User: The target is the pyrimidine 5'-nucleotidase YjjG from Actinomycetes.

Target sequence: MTREMTTAPSAAPAILIDIGGVLVPDHLTAAATEWSNRLGTSQHAFTSALFGGNDEQVLIGRISEAAWWNIVRDRLGISQDLIAEIRCDLASKETWDDALVTCLRRLRGSVKTAIVSNAWPQMRTRMANAGLLDIVDAIVLSCEVGCAKPDPRIYTAALHRIDADPADALFIDDTPGHVATARSLGMTGHVHTSTQHTLARIKDFLRPPD

Starting minibinder: MYKKTVLILKNGKFYKRSYIISEEEYKELVEVFNKLAKEYPDNAVIIDENGDIYFITRVDDFLIVTKLAKL

The predicted pose of the binder on its target:
């Protein structure tokens, strides 16, 4: 007989965490403002050029990131030099939340950890160059597994790689729909709004049962 | 208030956990269940004669059943 109050068995806990909007704060909004003004287009048109349809292509690994940037260049009607400048500018503005990274590193060995991200292929290379491949037990990127959040398959792929059950996992993402999907699969969910709140939620989740 | 019961079968092992959830979380989960069942194969929503909702997911070697019932 299963007791209704048993919410935290003694199994090893797991943390699954997003990159964009969580480990890497939003830098696209400022960049879109800056580049749309420079290009004489709207922020919406700039963002649509970058991301429109990516979920069916580069985001799930069906084409290379280079091919996708050629599509973006053509959509914006700009030169190869200018699209390269946009790429470099976006990469230069990508910063990592030091407190969250430090937290993840400290959890290694006692907590099962994974990154679960809707990402383009160069994300892994940039993480490697920044010395960040070791901050979690597994890095699960949509472009590598062939499916993206909120597809249940990327969630279960991550759980498999760290050998965790959904019932023992906290899923952290800034997108409410992604978190709700995690909850529908039996995980605990946290919608990221700030570094401080997320660190507090992690601490609370990892607190031993009373 | 609502009760969420999650049943997980993986590699012959069975887990059952229950949670008390708010009406807000209930509505969010129902919306998600319907969206997932529409957009992704191997997901289904079943509503029984009492109005209790079952979301059934079969992904890899997981079989997950999430039941929502009004308290």
């Amino acid at each position: 007989m299963t007791r209704e109050m048993t919410t935290a068995p003694s199994a090893a806990p797991a943390i699954l965490i997003d990159i964009g909007g969580v480990l890497v704060p939003d830098h696209l909004t400022a960049a879109a403002t800056e580049w749309s003004n420079r290009l004489g287009t709207s922020q919406h048109a700039f963002t649509s050029a970058l991301f429109g349809g990516n979920d069916e292509q580069v985001l799930i690994g069906r084409i290379s990131e280079a091919a996708w940037w050629n599509i973006v260049r053509d959509r914006l009607g700009i030169s190869q030099d200018l699209i390269a400048e946009i790429r470099c500018d976006l990469a230069s503005k990508e910063t990592w939340d030091d407190a969250l990274v430090t937290c993840l590193r400290r959890l290694r060995g006692s907590v099962k950890t994974a990154i679960v991200s809707n990402a383009w292929p160069q994300m892994r290379t940039r993480m490697a160059n920044a010395g960040l491949l070791d901050i979690v037990d597994a890095i699960v990127l949509s472009c590598e597994v062939g499916c993206a959040k909120p597809d249940p398959r990327i969630y279960t792929a991550a759980l498999h790689r760290i050998d965790a059950d959904p019932a023992d996992a906290l899923f952290i993402d800034d997108t409410p729909g992604h978190v709700a999907t995690a909850r529908s699969l039996g995980m605990t969910g946290h919608v990221h709004t700030s570094t401080q709140h997320t660190l507090a939620r992690i601490k609370d989740f990892l607190r031993p049962p009373d | 208030m609502y009760k969420k019961t999650v049943l997980i079968l993986k590699n012959g092992k069975f887990y059952k956990r229950s949670y008390i959830i708010s009406e807000e979380e209930y509505k969010e989960l129902v919306e998600v269940f319907n969206k997932l069942a529409k957009e992704y194969p191997d997901n289904a929503v079943i509503i029984d004669e009492n109005g209790d909702i079952y979301f059934i997911t079969r992904v890899d070697d997981f079989l997950i059943v999430t039941k929502l019932a009004k308290l």

Expert: All the structures and outcomes here are computed predictions, judged at the binding interface, rather than measurements.

User: The first step pairs D61H with F62K. Binder Asp61 hydrogen-bonds to target His160, and binder Phe62 rests against target Thr156, Leu159, His160 and Pro166. Is the pair predicted to be neutral for binding?

Expert: No, it is predicted to be detrimental, so the starting design remains the template, the best design so far. The variant cannot be placed reliably. Putting a charge in a largely nonpolar patch may hurt, but either substitution could be responsible.

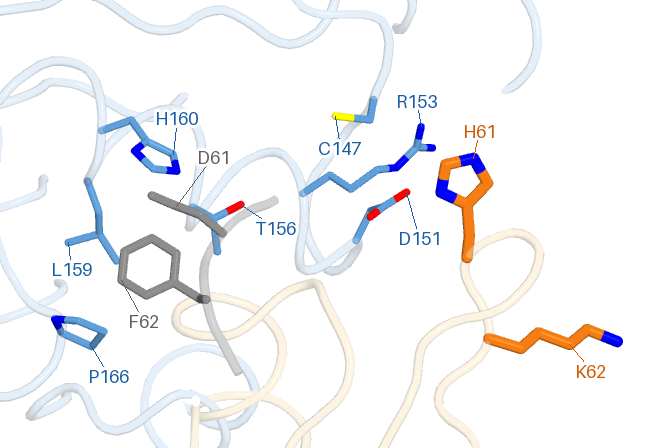
D61H and F62K overlaid on the earlier pose, with old side chains gray, new ones orange and target residues, including Thr156, Leu159, His160 and Pro166, blue. Here and below, any dashes link polar atoms that lie close in one sampled model; the text counts only contacts that most of the models share.

User: On the binder's helix, Val32 touches target Ala180 and Phe33 touches target Ser184. True or false: V32L with F33Y changes predicted binding very little.

Expert: False; predicted binding deteriorates sharply, and the template stays. No dependable pose emerges. Both side chains grow, so crowding against the target helix is plausible.

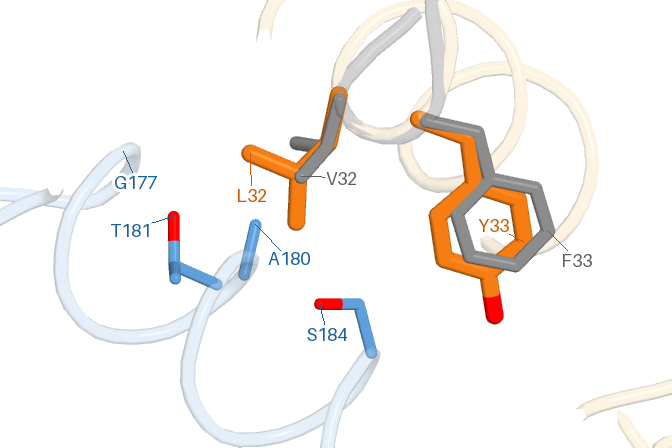
V32L and F33Y overlaid on the earlier pose, near target Ala180, Thr181 and Ser184.

User: Thr66, in the binder's fifth strand, hydrogen-bonds to the backbone of target Ser184. Would ordering T66V give me a better binder?

Expert: No, an equivalent one is predicted, so Thr66 stays. Valine lacks the hydroxyl and only grazes Ser184, while binder Phe55 and Thr57 lose contact with target Ser184 and Leu185. The contacts don't explain why this costs so little.

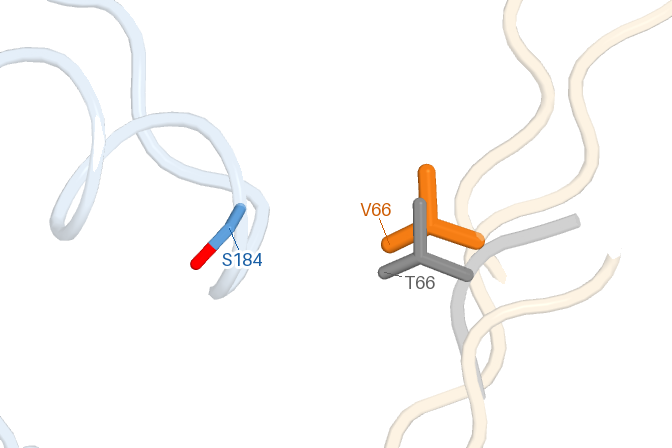
T66V beside target Ser184.

User: Arg17, in the binder's second strand, touches target Pro9 and Ala167, hydrogen-bonds to the Ala167 backbone and forms a salt bridge with Asp168. Hypothetically, would R17K make binding worse or better?

Expert: Better, by prediction, and R17K enters the template. Lysine keeps the positive charge but makes no consistent target contact here, so the contacts leave the gain unexplained.

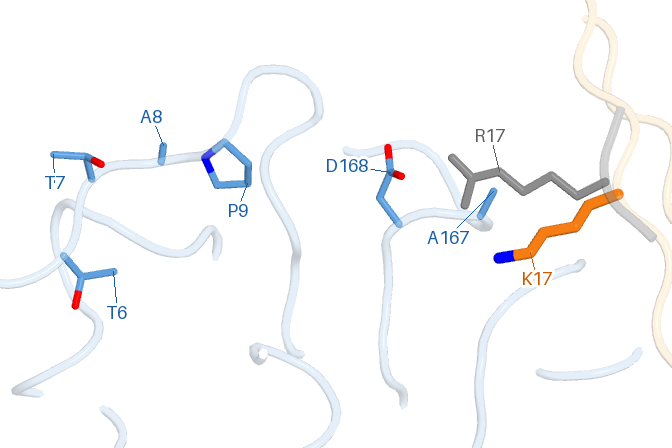
R17K with target Pro9, Ala167 and Asp168.

User: Val6, in the binder's first strand, sits against target Gly186. Would you expect V6W to destabilise the complex?

Expert: Yes, the complex is expected to be greatly destabilised, and Val6 stays. The binding arrangement becomes uncertain. Packing against glycine means lying close to the target backbone, which probably leaves no room for tryptophan.

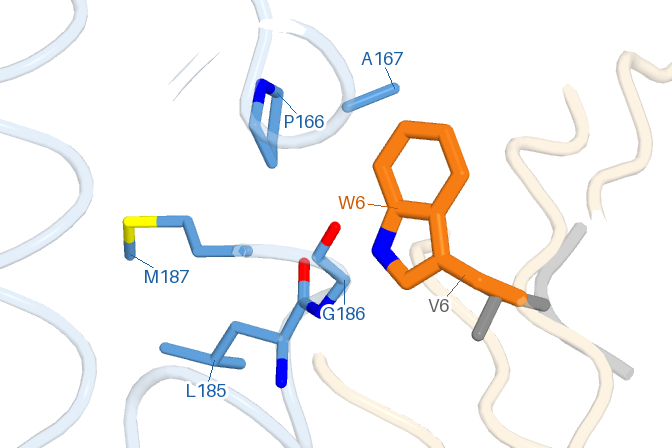
V6W overlaid on the earlier pose, near target Leu185, Gly186 and Met187.

User: Binder loop residue Tyr40 lies against target Pro150, Asp151 and Pro152, and Phe55, in the binder's fourth strand, meets target Ser184. How does Y40W with F55T stack up against the template?

Expert: Far behind it on predicted binding, so neither is kept. There is no trustworthy pose to inspect. Tryptophan may fit the prolines poorly, or threonine may leave a gap where a ring was.

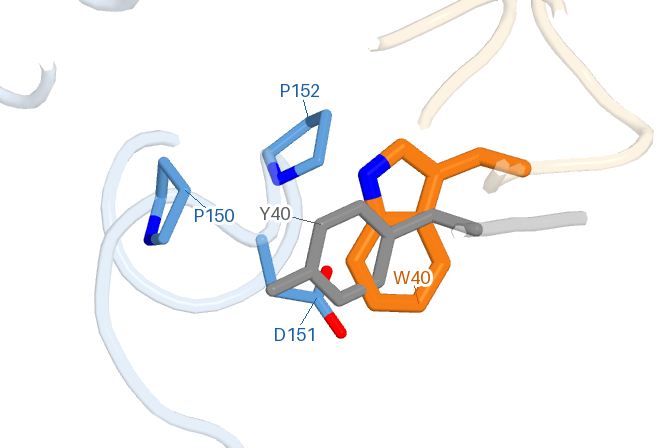
Y40W with target Pro150, Asp151 and Pro152.

User: Lys10, in the binder's first strand, only brushes target His160, Asp163, Ala164 and Asp165. Is K10R a neutral change as far as binding goes?

Expert: No, it is predicted to be beneficial and joins the template. Arg10 forms salt bridges with target Asp163 and Asp165, though binder Val59 loses contact with target Pro152. Arginine's broad guanidinium group probably spans these carboxylates better than lysine's amine can.

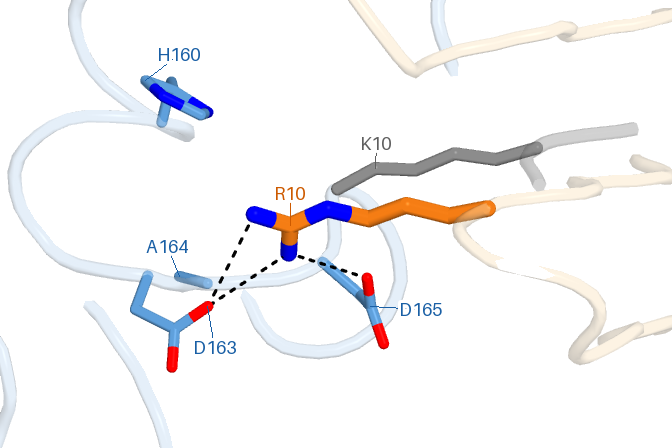
K10R with target His160, Asp163, Ala164 and Asp165.

User: Phe14, in the binder's second strand, leans on target Met5. True or false: compared with the template, F14T changes binding very little.

Expert: True, as modelled, and the template is unchanged. Thr14 has no lasting target contact, which suggests that the ring's contact with Met5 contributes little.

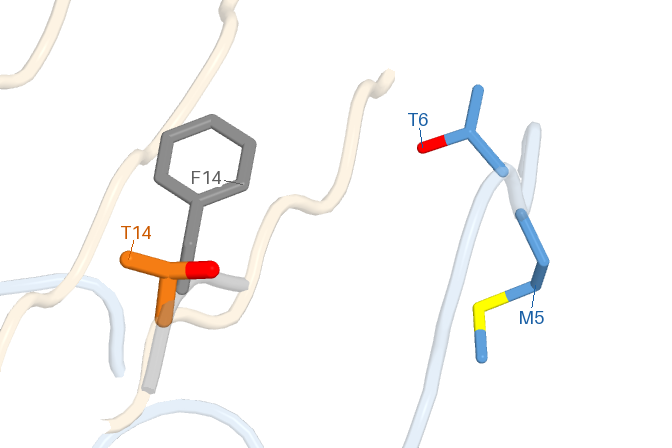
F14T near target Met5 and Thr6.

User: Binder Thr66 still hydrogen-bonds to the backbone of target Ser184. Would ordering T66V on the present template give me a better binder?

Expert: No, a worse one is predicted, so Thr66 remains. Val66 just skims target Ser184 and Gly186, and binder Phe55 and Thr57 again lose their packing. This time binder Arg10 also loses its bridge to target Asp165, which may account for the cost.

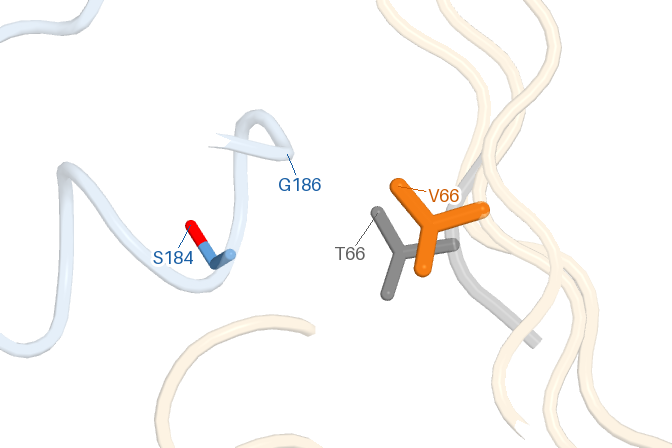
T66V with target Ser184 and Gly186.

User: Lys4, in the binder's first strand, hydrogen-bonds to the backbone of target Arg183. Hypothetically, would K4Q make binding worse or better?

Expert: Worse, in the prediction, so Lys4 stays. Gln4 keeps the bond, but other contacts shift. Binder Lys17, Tyr19 and Val59 gain contacts with target Ala167, Gly186 and Pro152, while binder Glu28, Tyr40 and Phe55 lose theirs with target Ala180, Pro150 and Ser184. That rearrangement or the lost charge may matter, but no clear cause emerges.

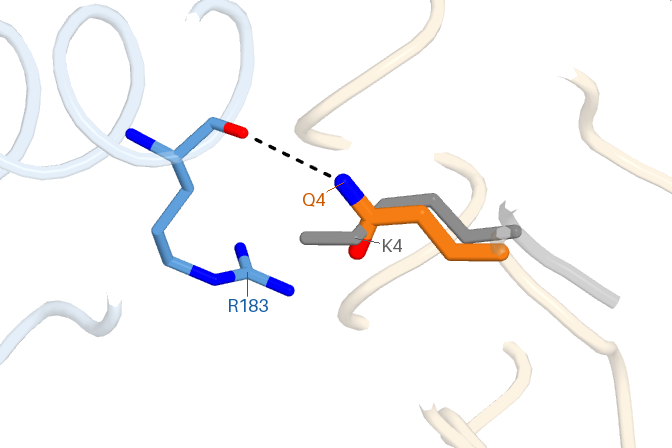
K4Q beside target Arg183.

User: Tyr15, in the binder's second strand, touches target Ala167, and Leu29, in its helix, touches target Arg183 and Ser184. How does Y15R with L29Y stack up against the template?

Expert: Far ahead of it on predicted binding, and both are carried forward. Arg15 forms salt bridges with target Asp165 and Asp168, while Tyr29 keeps leucine's partners. Binder Ser18 and Ile20 pair backbone to backbone with target Met5 and Arg3, and Ile20 also rests on Met5. Binder Arg10 loses its bridge to target Asp165, and binder Glu28 lets go of target Ala180 and Arg183. Better charge matching and the backbone pairing plausibly outweigh those losses, though this step cannot separate the substitutions.

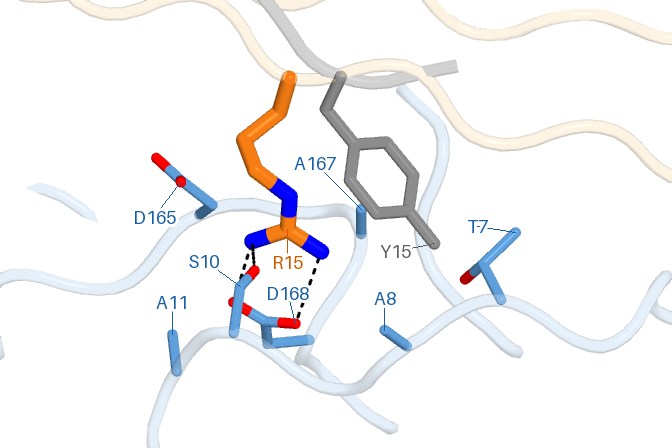
Y15R with target Asp165, Ala167 and Asp168.

User: Binder Tyr29 lies against target Arg183 and Ser184, and Asn43, in the binder's third strand, touches target Pro152. Would you expect Y29L with N43D to destabilise the complex?

Expert: Yes, strong destabilisation is expected, and the template stands. The variant has no reliable pose. Losing the ring could matter, as could adding a negative charge near target Asp151.

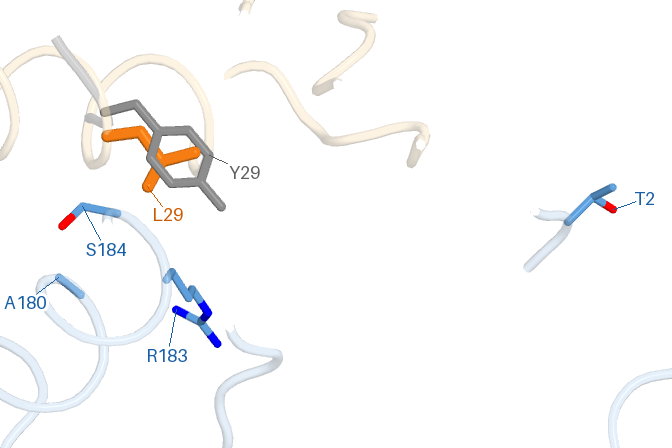
Y29L with target Ala180, Arg183 and Ser184.

User: Val59, in the binder's fourth strand, touches target Arg153 and Thr156, and binder Thr66 bonds to the backbone of target Ser184. Is V59I with T66V neutral for binding?

Expert: No, the pair is predicted to be beneficial, and both enter the template. Ile59 keeps valine's contacts and also reaches target Pro152. Val66 lightly touches target Ser184, Leu185 and Gly186, and binder Arg10 regains its bridge to target Asp165. Fuller packing by isoleucine may help, since T66V alone brought no gain earlier, but V59I is not isolated here.

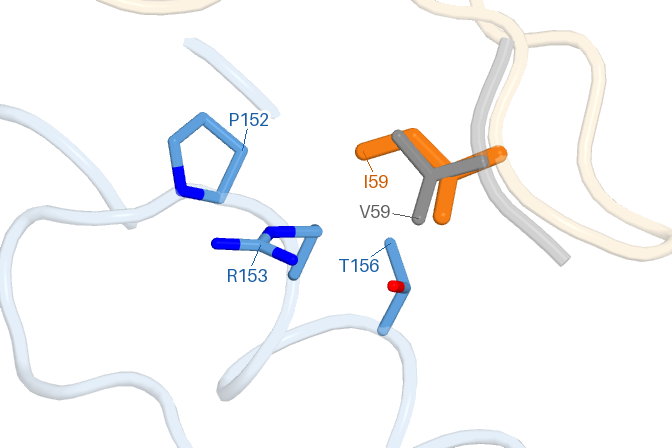
V59I with target Pro152, Arg153 and Thr156.

User: Binder Arg15 bridges target Asp165 and Asp168, and binder Tyr29 covers target Arg183 and Ser184. True or false: R15Y with Y29L changes binding very little.

Expert: False; computed binding deteriorates greatly, so the reversal is dropped. Tyr15 returns to target Ala167, and Leu29 touches the same residues as Tyr29. The lost salt bridges are a likely cause, although position 29 may contribute.

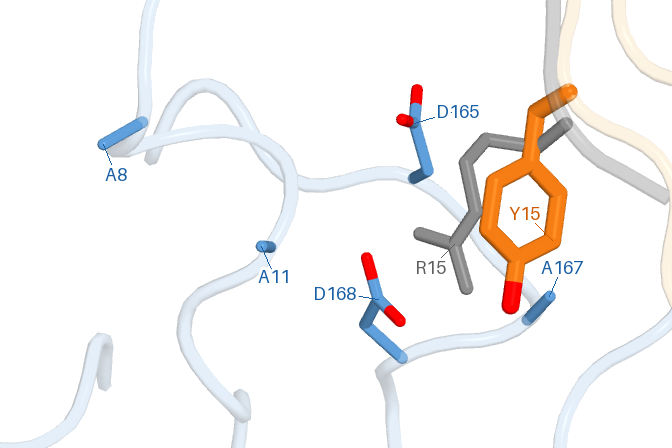
R15Y with target Asp165, Ala167 and Asp168.

User: Binder Arg10 lies against target Asp163 and forms salt bridges with it and Asp165. Would ordering R10Q give me a better binder than I have now?

Expert: No, a far worse one is predicted, and Arg10 stays. The binder adopts a different pose, with Gln10 against target Arg207 and Pro208. Neutral glutamine cannot form salt bridges, so arginine probably helps hold this template at the acidic loop.

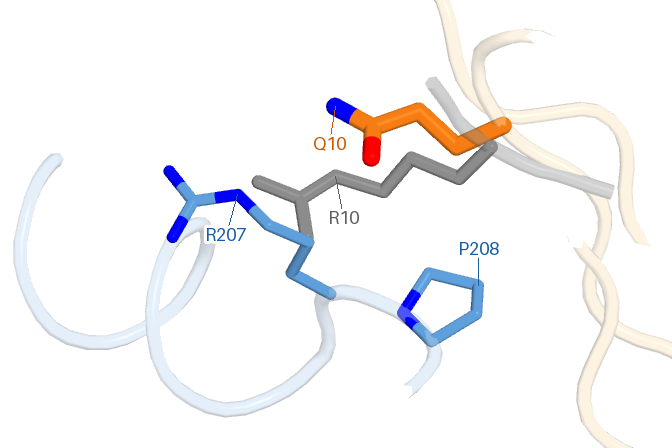
R10Q near target Arg207 and Pro208, with the old binder overlaid on the new pose.

User: Phe62, in the binder's fifth strand, nestles among target Thr156, Leu159, His160 and Pro166. Hypothetically, would F62I make binding worse or better?

Expert: Much worse, as modelled, so Phe62 is retained. Ile62 scarcely reaches Thr156 and His160, and binder Phe55 and Ile64 lose contact with target Ser184 and Pro166. Being hydrophobic seems insufficient without the ring's reach and flat face, which also fits the earlier variant containing F62K.

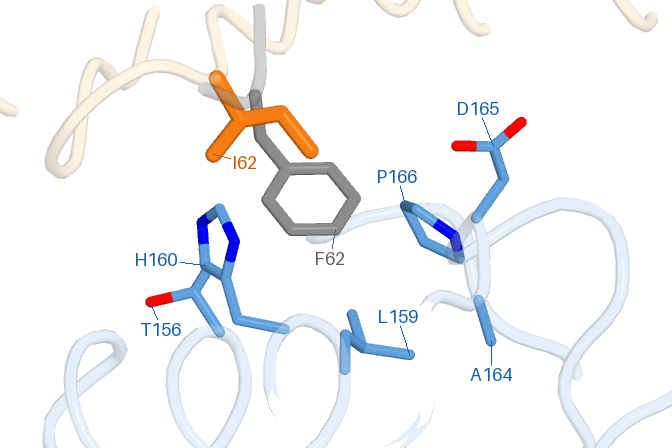
F62I with target Thr156, Leu159, His160 and Pro166.

User: Binder Arg15 pairs with target Asp165 and Asp168. Would you expect R15Q to destabilise the complex?

Expert: Yes, the complex is predicted to be much less stable, and Arg15 stays. Gln15 makes only glancing contact with target Ala8, Asp165 and Asp168. With binder Tyr29 unchanged, this shows that Arg15 matters in its own right, probably through its charge.

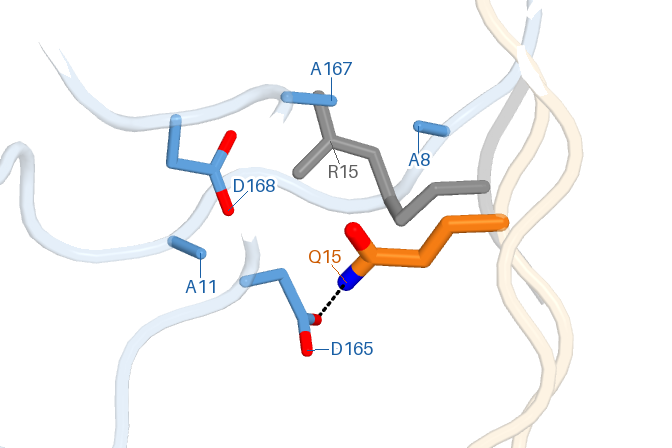
R15Q with target Ala8, Asp165 and Asp168.

User: Binder Phe14 has no persistent target contact in this template. How does the F14R variant stack up on binding?

Expert: Roughly level in the prediction, so Phe14 stays. Arg14 finds no regular partner either. Together with F14T, this suggests that the position has little role at the interface.

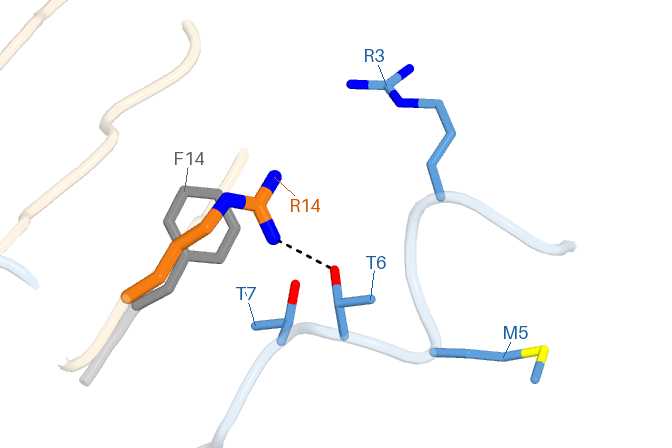
F14R near target Arg3, Met5, Thr6 and Thr7.

User: Which design is best overall?

Expert: The template carrying K10R, Y15R, R17K, L29Y, V59I and T66V. It is predicted to bind far better than the starting design, and its interface is modelled with confidence.

Final sequence: MYKKTVLILRNGKFRKKSYIISEEEYKEYVEVFNKLAKEYPDNAVIIDENGDIYFITRIDDFLIVVKLAKL

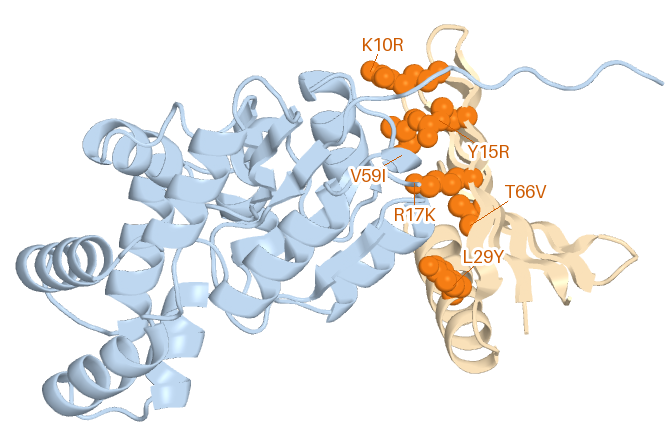
The whole final complex, with the target pale blue, the binder pale orange and the side chains that differ from the start as orange spheres.

User: What does this target want from a binder?

Expert: The predictions favor arginines at binder positions 10 and 15, facing the target's Asp163, Asp165 and Asp168, and phenylalanine at 62, filling the patch formed by target Thr156, Leu159, His160 and Pro166. They also prefer lysine to glutamine at binder position 4 and to arginine at 17, for less clear reasons, and a compact valine at 6 against target Gly186.

Binder Tyr29, over target Arg183 and Ser184, and binder Ile59, over target Pro152, Arg153 and Thr156, are favored only as members of pairs. The case for keeping binder Val32, Phe33, Tyr40, Asn43, Phe55 and Asp61 likewise rests on paired substitutions. Binder position 14 tolerates both replacements tried, while valine at 66 depends on its context.

The predictions argue against neutralising either arginine, replacing the ring at 62, or putting a bulky side chain at 6, where the binder lies close to the target backbone.